# Antibody Fv variants against a Sphingomonas thioredoxin family protein

The target is a thioredoxin family protein from Sphingomonas: MVLLSATSAAGEPPAYPTRTVLLFVAGWCAPCRAELQQLPQITAAARPYRVLVVPVDSGRRVEQMLAGVPAVQRWRPQGEGWTRVQADLLSATAGLPYSVALGADGRPCASSRRGLDPARAADLVSRCEASL

The starting Fv, with heavy and light chains each numbered sequentially: VH: QVQLVQSGAEVKKPGASVKVSCKASGYTFLSRSINWVRQAPGQGLEWMGEIRLQFGDRYYDEKFQGRVTMTRDTSISTAYMELSRLRSDDTAVYYCARFPFINDIGRFYWGQGTTVTVSS VL: DIQMTQSPSFLSASVGDRVTITCRASQSIHENLAWYQQKPEKAPKRLIYKASNLESGVPSRFSGSGSGTEFTLTISSLQPEDFATYYCQQTATSPLTFGQGTKLEIK

Predicted complex (target, then binder):
Amino acid sequence: MVLLSATSAAGEPPAYPTRTVLLFVAGWCAPCRAELQQLPQITAAARPYRVLVVPVDSGRRVEQMLAGVPAVQRWRPQGEGWTRVQADLLSATAGLPYSVALGADGRPCASSRRGLDPARAADLVSRCEASL
Amino acid sequence: QVQLVQSGAEVKKPGASVKVSCKASGYTFLSRSINWVRQAPGQGLEWMGEIRLQFGDRYYDEKFQGRVTMTRDTSISTAYMELSRLRSDDTAVYYCARFPFINDIGRFYWGQGTTVTVSS
Amino acid sequence: DIQMTQSPSFLSASVGDRVTITCRASQSIHENLAWYQQKPEKAPKRLIYKASNLESGVPSRFSGSGSGTEFTLTISSLQPEDFATYYCQQTATSPLTFGQGTKLEIK
């Protein structure tokens, strides 16, 4: 079996963005729409962590959902990057809503199975910082 | 080969609590979640909740809020489901399971089930 | 919460028959639906995921279709080992609710 060099060689940058909350969404996810309606407040509450919105599906419905999301907050890993996100991050949930905090090392440090609001976003970041 | 092995059958009186264990082997315990599903005699499957094993975050079906607690012990690769203030209609087989999310090519598994009987 | 309703609740059929079981979601779940088979005193076995994808090792006589709110499981030619209870499950958003089940009995 060929090991993909989804390789974390020593000295390479972290696999994922540091001090970041990933907010997973789908066009079919009604609770995700509620999260995105509060995205500015969630983003403010997550500081100093940034918030990136990550679609798990494709098509017109999810693109319409993302239209109100600033481009700098959209993250769409592709190819092997997407395979890694699925294996490392999405494999840990059975459904949406789902968000994960990535610490200073770019690794998961906390997650939420509840839809985020400002209070839950602050809590997610706090739990990640407490685990470091 | 991934396996989910559950604790043995339990007989309880109304008002008591039960704690069912689910030990995982053959894969990285922390990278996945465990779902709990129950089935009363002659009835259908009822999803109870989910716990993410690495961080302990959980989501319960509303009908079990306040009575169910899902926990884990990462040192022994074991998830737990505790149901309190038991009633006779809590008599069921309780399953732990892995339900992969969309596009996840990982295997899914059910534990063998744990029979809990609640009788006076 | 998304309610899943199966029909029929009971179905009597003969070996060789074509059987169709339906499942309705109370709101759109796109294609996020799984089908399970359960035999007495056994844990359920997944047959179909994402509405129409056949699980590895499941015979080709099983097929699934549908999207949105309406889904079907079809068994094209019943075999003796197919007499069981069948469940659908929405796999879109928590709680990941199941249909009430369809018991398929030999006629």

All structures and changes in binding described here are computed predictions, and none has been measured.

## The heavy and light loops around target S91, W28 and R113

Round 1 pairs heavy R32→Q with heavy F55→E. R32 hydrogen-bonds to target S91, while F55 lies across target P108, C109, A110 and S111. The variant is far less likely to bind, by the model, and has no reliable pose. Putting a charge where the ring packs may be costly, but the two effects cannot be separated.

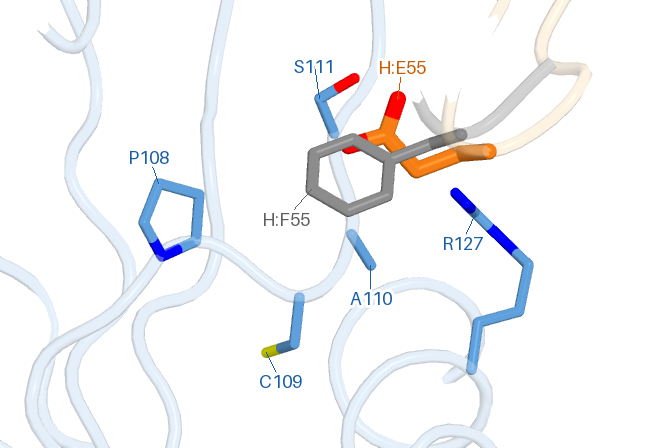
Heavy F55→E, with the old side chain gray, the new one orange, and target P108, C109, A110, S111 and R127 blue. The close-ups each come from a single predicted structure, whose polar contacts are dashed; the text goes by what most predictions agree on, which may be fewer bonds.

Round 2 makes light N32→Q, lengthening an amide that rests on target W28. Predicted stability is about the same, so the starting design remains the incumbent. Glutamine still meets W28, which suggests that either amide serves here.

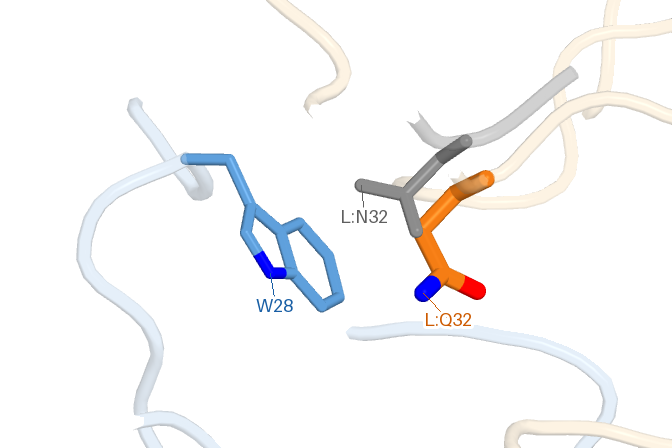
Light N32→Q beside target W28.

In round 3, heavy E50→Y replaces the glutamate that forms a salt bridge with target R113. The mutation is predicted to destabilize the complex greatly. No dependable structure results, but tyrosine cannot supply the negative charge, and its ring may also crowd the site.

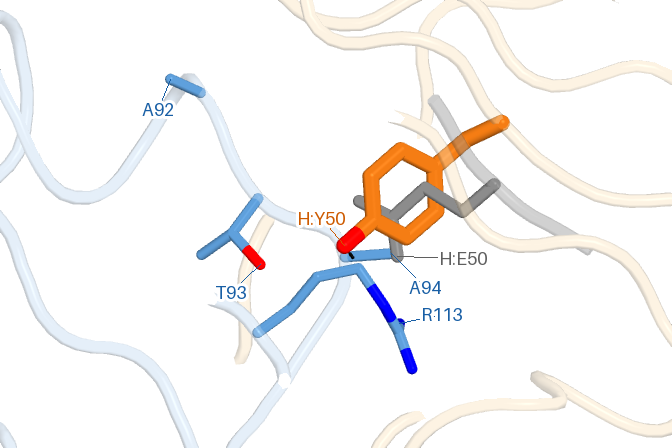
Heavy E50→Y with target A92, T93, A94 and R113.

Round 4 combines heavy N35→P and heavy D104→Q, at residues that only graze target A94 and S91, respectively. By the model, binding becomes much less likely. The placement of the Fv is uncertain, and such faint contacts explain little. Proline might distort the backbone at the end of CDR-H1, though neither mutation is tested alone.

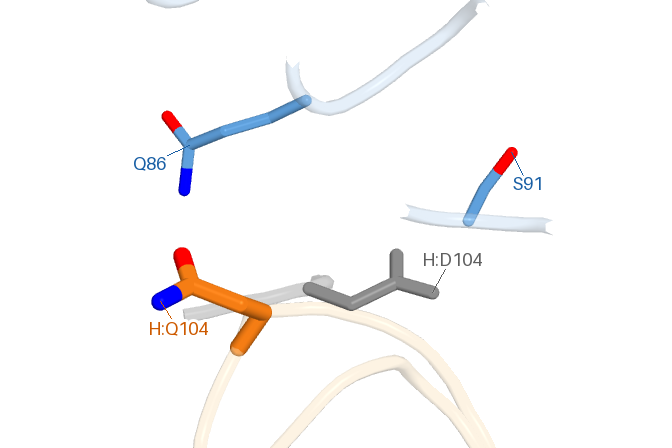
Heavy D104→Q, laid onto the incumbent's pose, with target Q86 and S91.

Round 5 tries heavy R52→F in CDR-H2. The arginine sits against target A92 and Y98 and hydrogen-bonds to Y98 and S111. The model finds the variant about as likely to bind as the incumbent, which stays. Phenylalanine contacts target A92, T93, Y98 and R113, so added packing may roughly repay the lost hydrogen bonds.

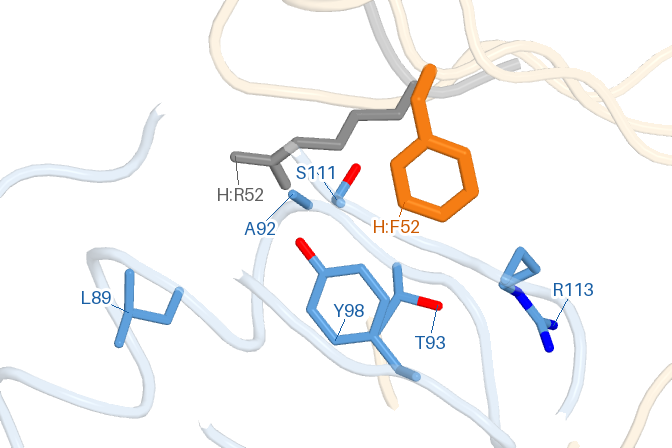
Heavy R52→F among target L89, A92, T93, Y98, S111 and R113.

## CDR-L3 beside target A94

Round 6 introduces light L96→Q, where leucine packs against target A94. A large destabilization is predicted, and the model settles on no clear pose. A polar amide is probably a poor partner for the alanine's methyl group, which offers it no hydrogen bond.

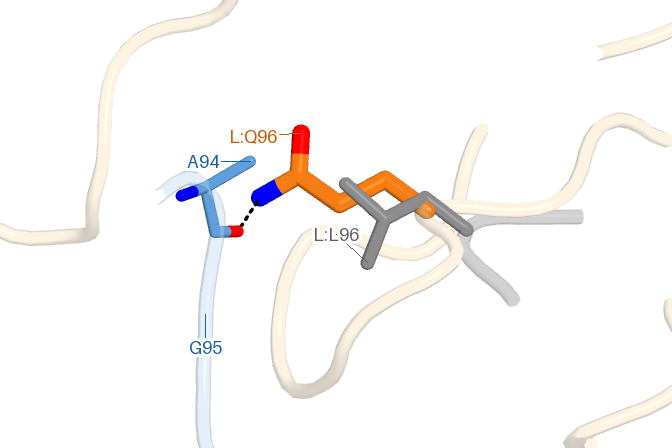
Light L96→Q with target A94 and G95.

Round 7 tests light T91→M, at a residue that just brushes target A94. The modelled likelihood of binding hardly moves, and the mutation is not kept. Methionine makes equally slight contact, so its extra length apparently goes unused.

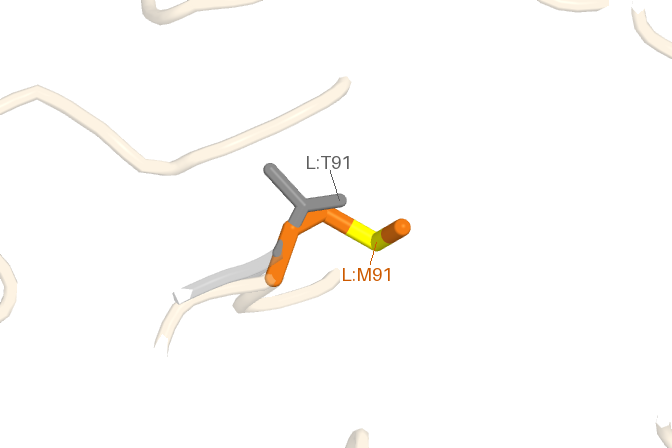
Light T91→M, with no target residue near enough to draw.

## CDR-H2 along target P108 to R113

In round 8, heavy Y59→H alters a ring that leans on target R113. The variant is less likely to bind, by the model. Its pose is too uncertain to read, but the smaller, more polar histidine may offer the arginine a poorer surface.

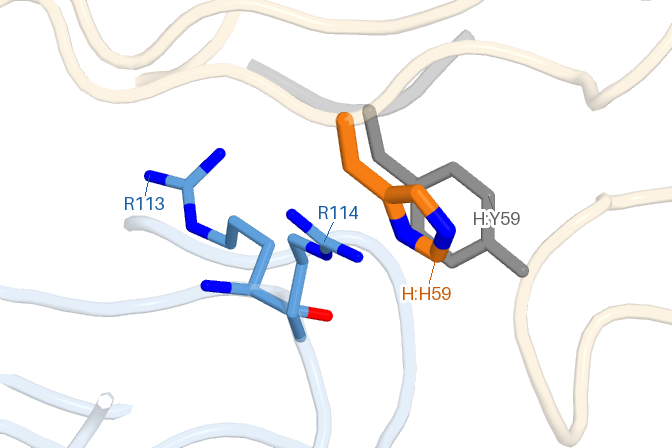
Heavy Y59→H with target R113 and R114.

Round 9 makes heavy R52→I, again removing the arginine that touches target A92 and hydrogen-bonds to Y98 and S111. This is predicted to stabilize the complex greatly, and the variant becomes the incumbent. Isoleucine packs against target A92, T93, Y98 and R113, and heavy E50 gains a hydrogen bond to target T93. Phenylalanine reaches the same residues and also removes a positive charge near R113, yet brings no gain. The difference is therefore probably shape, with a compact, branched side chain fitting better than a flat ring.

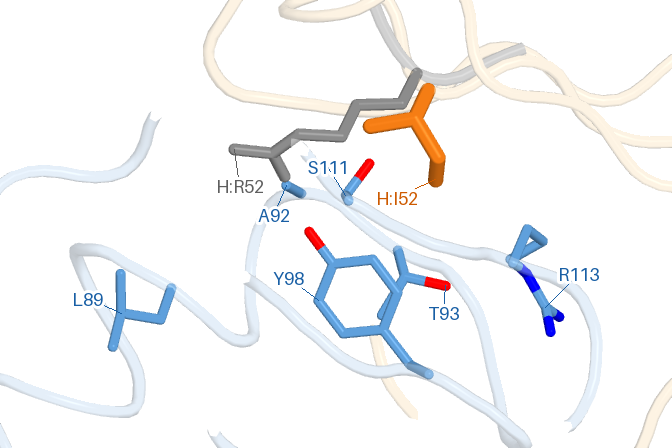
Heavy R52→I among target L89, A92, T93, Y98, S111 and R113.

Round 10 applies heavy I52→T and heavy F55→W together. I52 contacts target A92, T93, Y98 and R113, and F55 covers target P108 to S111. The pair is predicted to destabilize the complex. Tryptophan covers the same stretch, but threonine retains only R113, and the bond from heavy E50 to target T93 disappears. Reduced packing at position 52 is a plausible cause, although the larger ring may contribute.

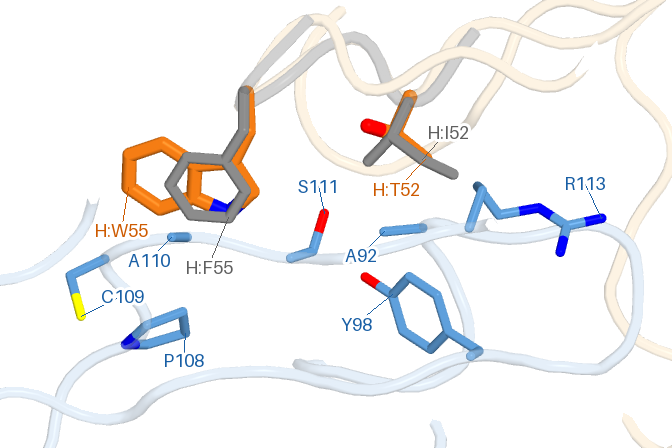
Heavy I52→T and F55→W with target A92, Y98, P108 to S111, and R113.

Round 11 changes only the ring over target P108 to S111, with heavy F55→I. By the model, this variant is less likely to bind than the incumbent. Isoleucine keeps P108, C109 and A110 but misses S111, and heavy E50 loses contacts with target T93, A94 and R113. New polar contacts from heavy D57 apparently do not compensate. This stretch seems to suit a broad, flat side chain.

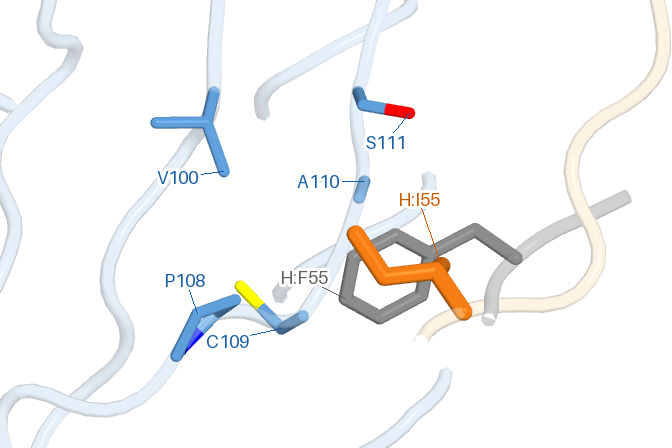
Heavy F55→I with target V100 and P108 to S111.

## CDR-L3 along target W28, L96 and R113

Round 12 makes light A92→L. The alanine touches target W28, and its backbone hydrogen-bonds to that of target L96. The model rates the variant far less likely to bind and cannot place it with confidence. Leucine may be too bulky for a spot where the backbones approach so closely.

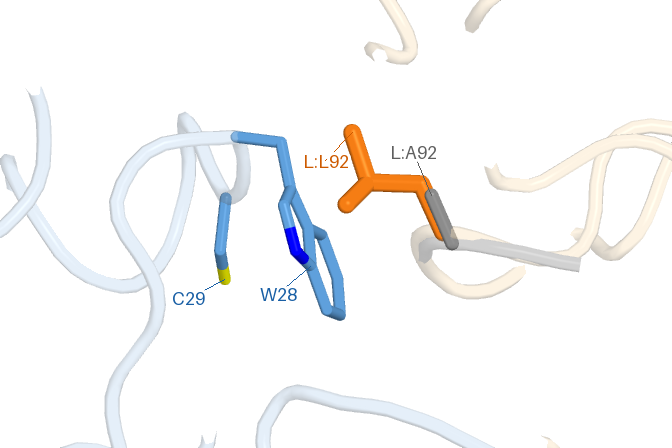
Light A92→L, laid onto the incumbent's pose, with target W28 and C29.

In round 13, light S94→E replaces a serine that hydrogen-bonds to target R113 and, backbone to backbone, to target L96. The predicted destabilization is large. Glutamate forms a salt bridge with R113, but the backbone bond is gone. Heavy E50 also loses contacts with target T93 and A94, as does heavy I52 with target Y98. Accommodating the new charge pair seems to cost more than it returns, despite some contacts gained elsewhere.

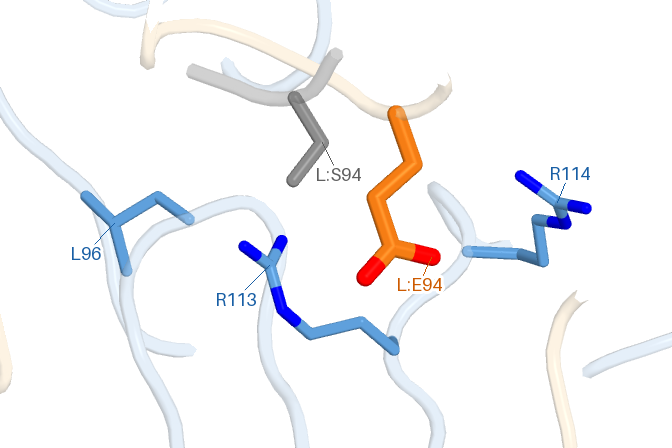
Light S94→E with target L96, R113 and R114.

## The heavy loops and CDR-L1

Round 14 tries heavy F55→Y, adding a hydroxyl to the ring that spans target P108 to S111. Binding is less likely, by the model. Tyrosine meets the same residues, while heavy E50 loses its hydrogen bond to target T93. The hydroxyl may be awkward to accommodate, but the ring's own contacts do not explain the result.

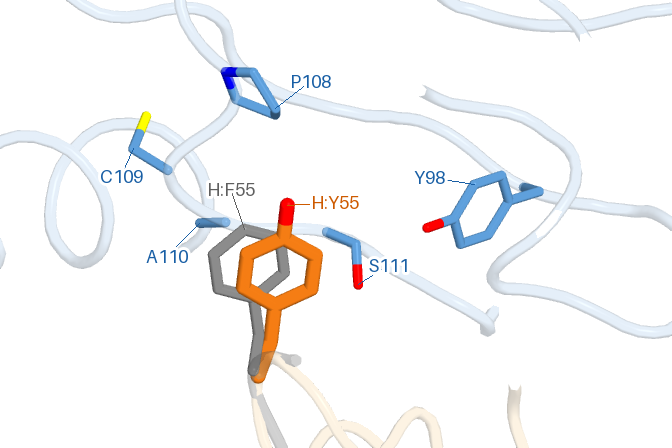
Heavy F55→Y with target Y98 and P108 to S111.

Round 15 joins heavy R32→Y with light N32→Q, at residues resting on target S91 and W28, respectively. Together they are predicted to stabilize the complex, and both pass into the incumbent. Each new side chain keeps the old partner. Elsewhere, heavy S31 gains a backbone hydrogen bond with target A92, heavy D57 a salt bridge with target R127, and heavy Y59 a hydrogen bond to the backbone of target R113, while heavy E50 and I52 give up some contacts. The heavy loops may be settling differently. The neutral result of round 2 hints that tyrosine matters more, but that round uses a different background, so the credit stays with the pair.

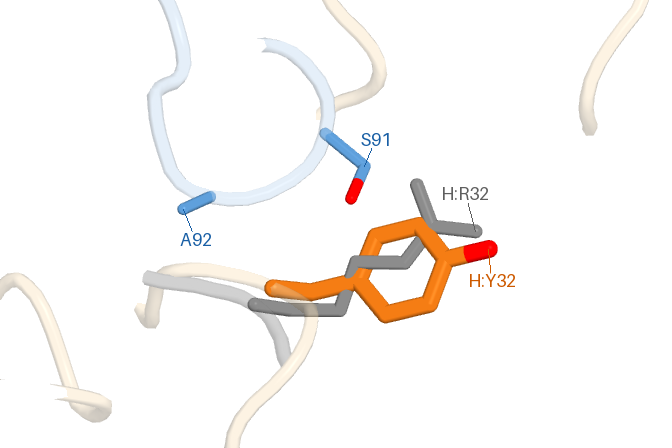
Heavy R32→Y with target S91 and A92.

Round 16 makes heavy F108→D, at a CDR-H3 position with no sustained target contact. The variant is more likely to bind, by the model, and becomes the incumbent. Aspartate has no steady partner on the target either. However, heavy I102 gains a backbone hydrogen bond with target A94 and packing against target G95, and heavy E50 regains its bond to target T93. The effect is probably indirect, through the shape of CDR-H3.

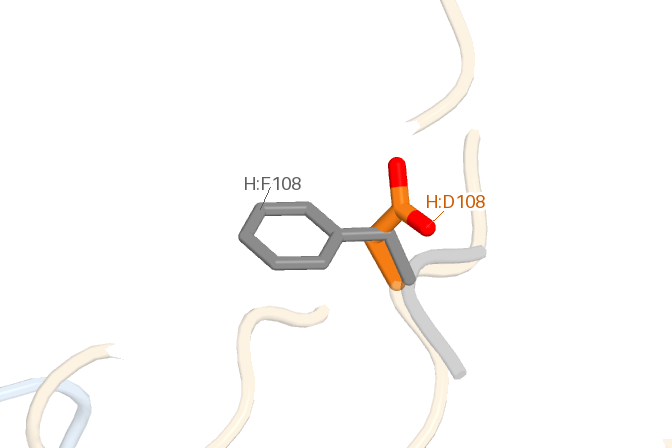
Heavy F108→D, with no target residue near enough to draw.

## The whole interface

The best-ranked design carries heavy R32→Y, R52→I and F108→D with light N32→Q. By the model, it is far more likely to bind than the starting Fv, and its interface is predicted with confidence.

Its sequence is: VH: QVQLVQSGAEVKKPGASVKVSCKASGYTFLSYSINWVRQAPGQGLEWMGEIILQFGDRYYDEKFQGRVTMTRDTSISTAYMELSRLRSDDTAVYYCARFPFINDIGRDYWGQGTTVTVSS VL: DIQMTQSPSFLSASVGDRVTITCRASQSIHEQLAWYQQKPEKAPKRLIYKASNLESGVPSRFSGSGSGTEFTLTISSLQPEDFATYYCQQTATSPLTFGQGTKLEIK

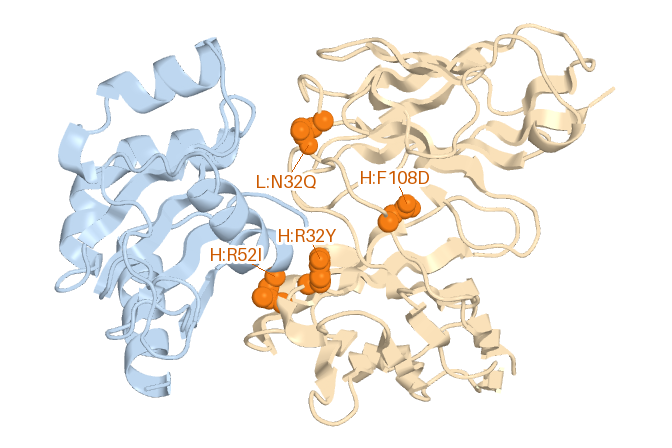
The whole final complex, with the target pale blue, the binder pale orange, and side chains that differ from the start as orange spheres.

The predictions favor closely fitted nonpolar side chains in CDR-H2. Isoleucine does best at heavy 52, against target T93 and R113, and phenylalanine does best at heavy 55, over target P108 to S111. Around target R113, they favor an acid at heavy 50, tyrosine at heavy 59 and a small hydrogen-bonding serine at light 94.

In the final model, heavy F101 and I102 cover target G95 and L96, while I102 and light H30, Q32 and A92 surround target W28. Heavy D57 and light E31 pair with target R127 and R61, respectively. Of these binder positions, only light 32 and 92 are varied: the first accepts either amide, and the second prefers alanine to leucine. The predictions also favor leucine at light 96, tyrosine at heavy 32 alongside light Q32, and aspartate at heavy 108, outside the contact surface.

The changes to avoid, by the model, are added bulk at light 92, a polar side chain at light 96, tyrosine in place of the acid at heavy 50, and a salt bridge at light 94 that comes at the expense of neighbouring contacts.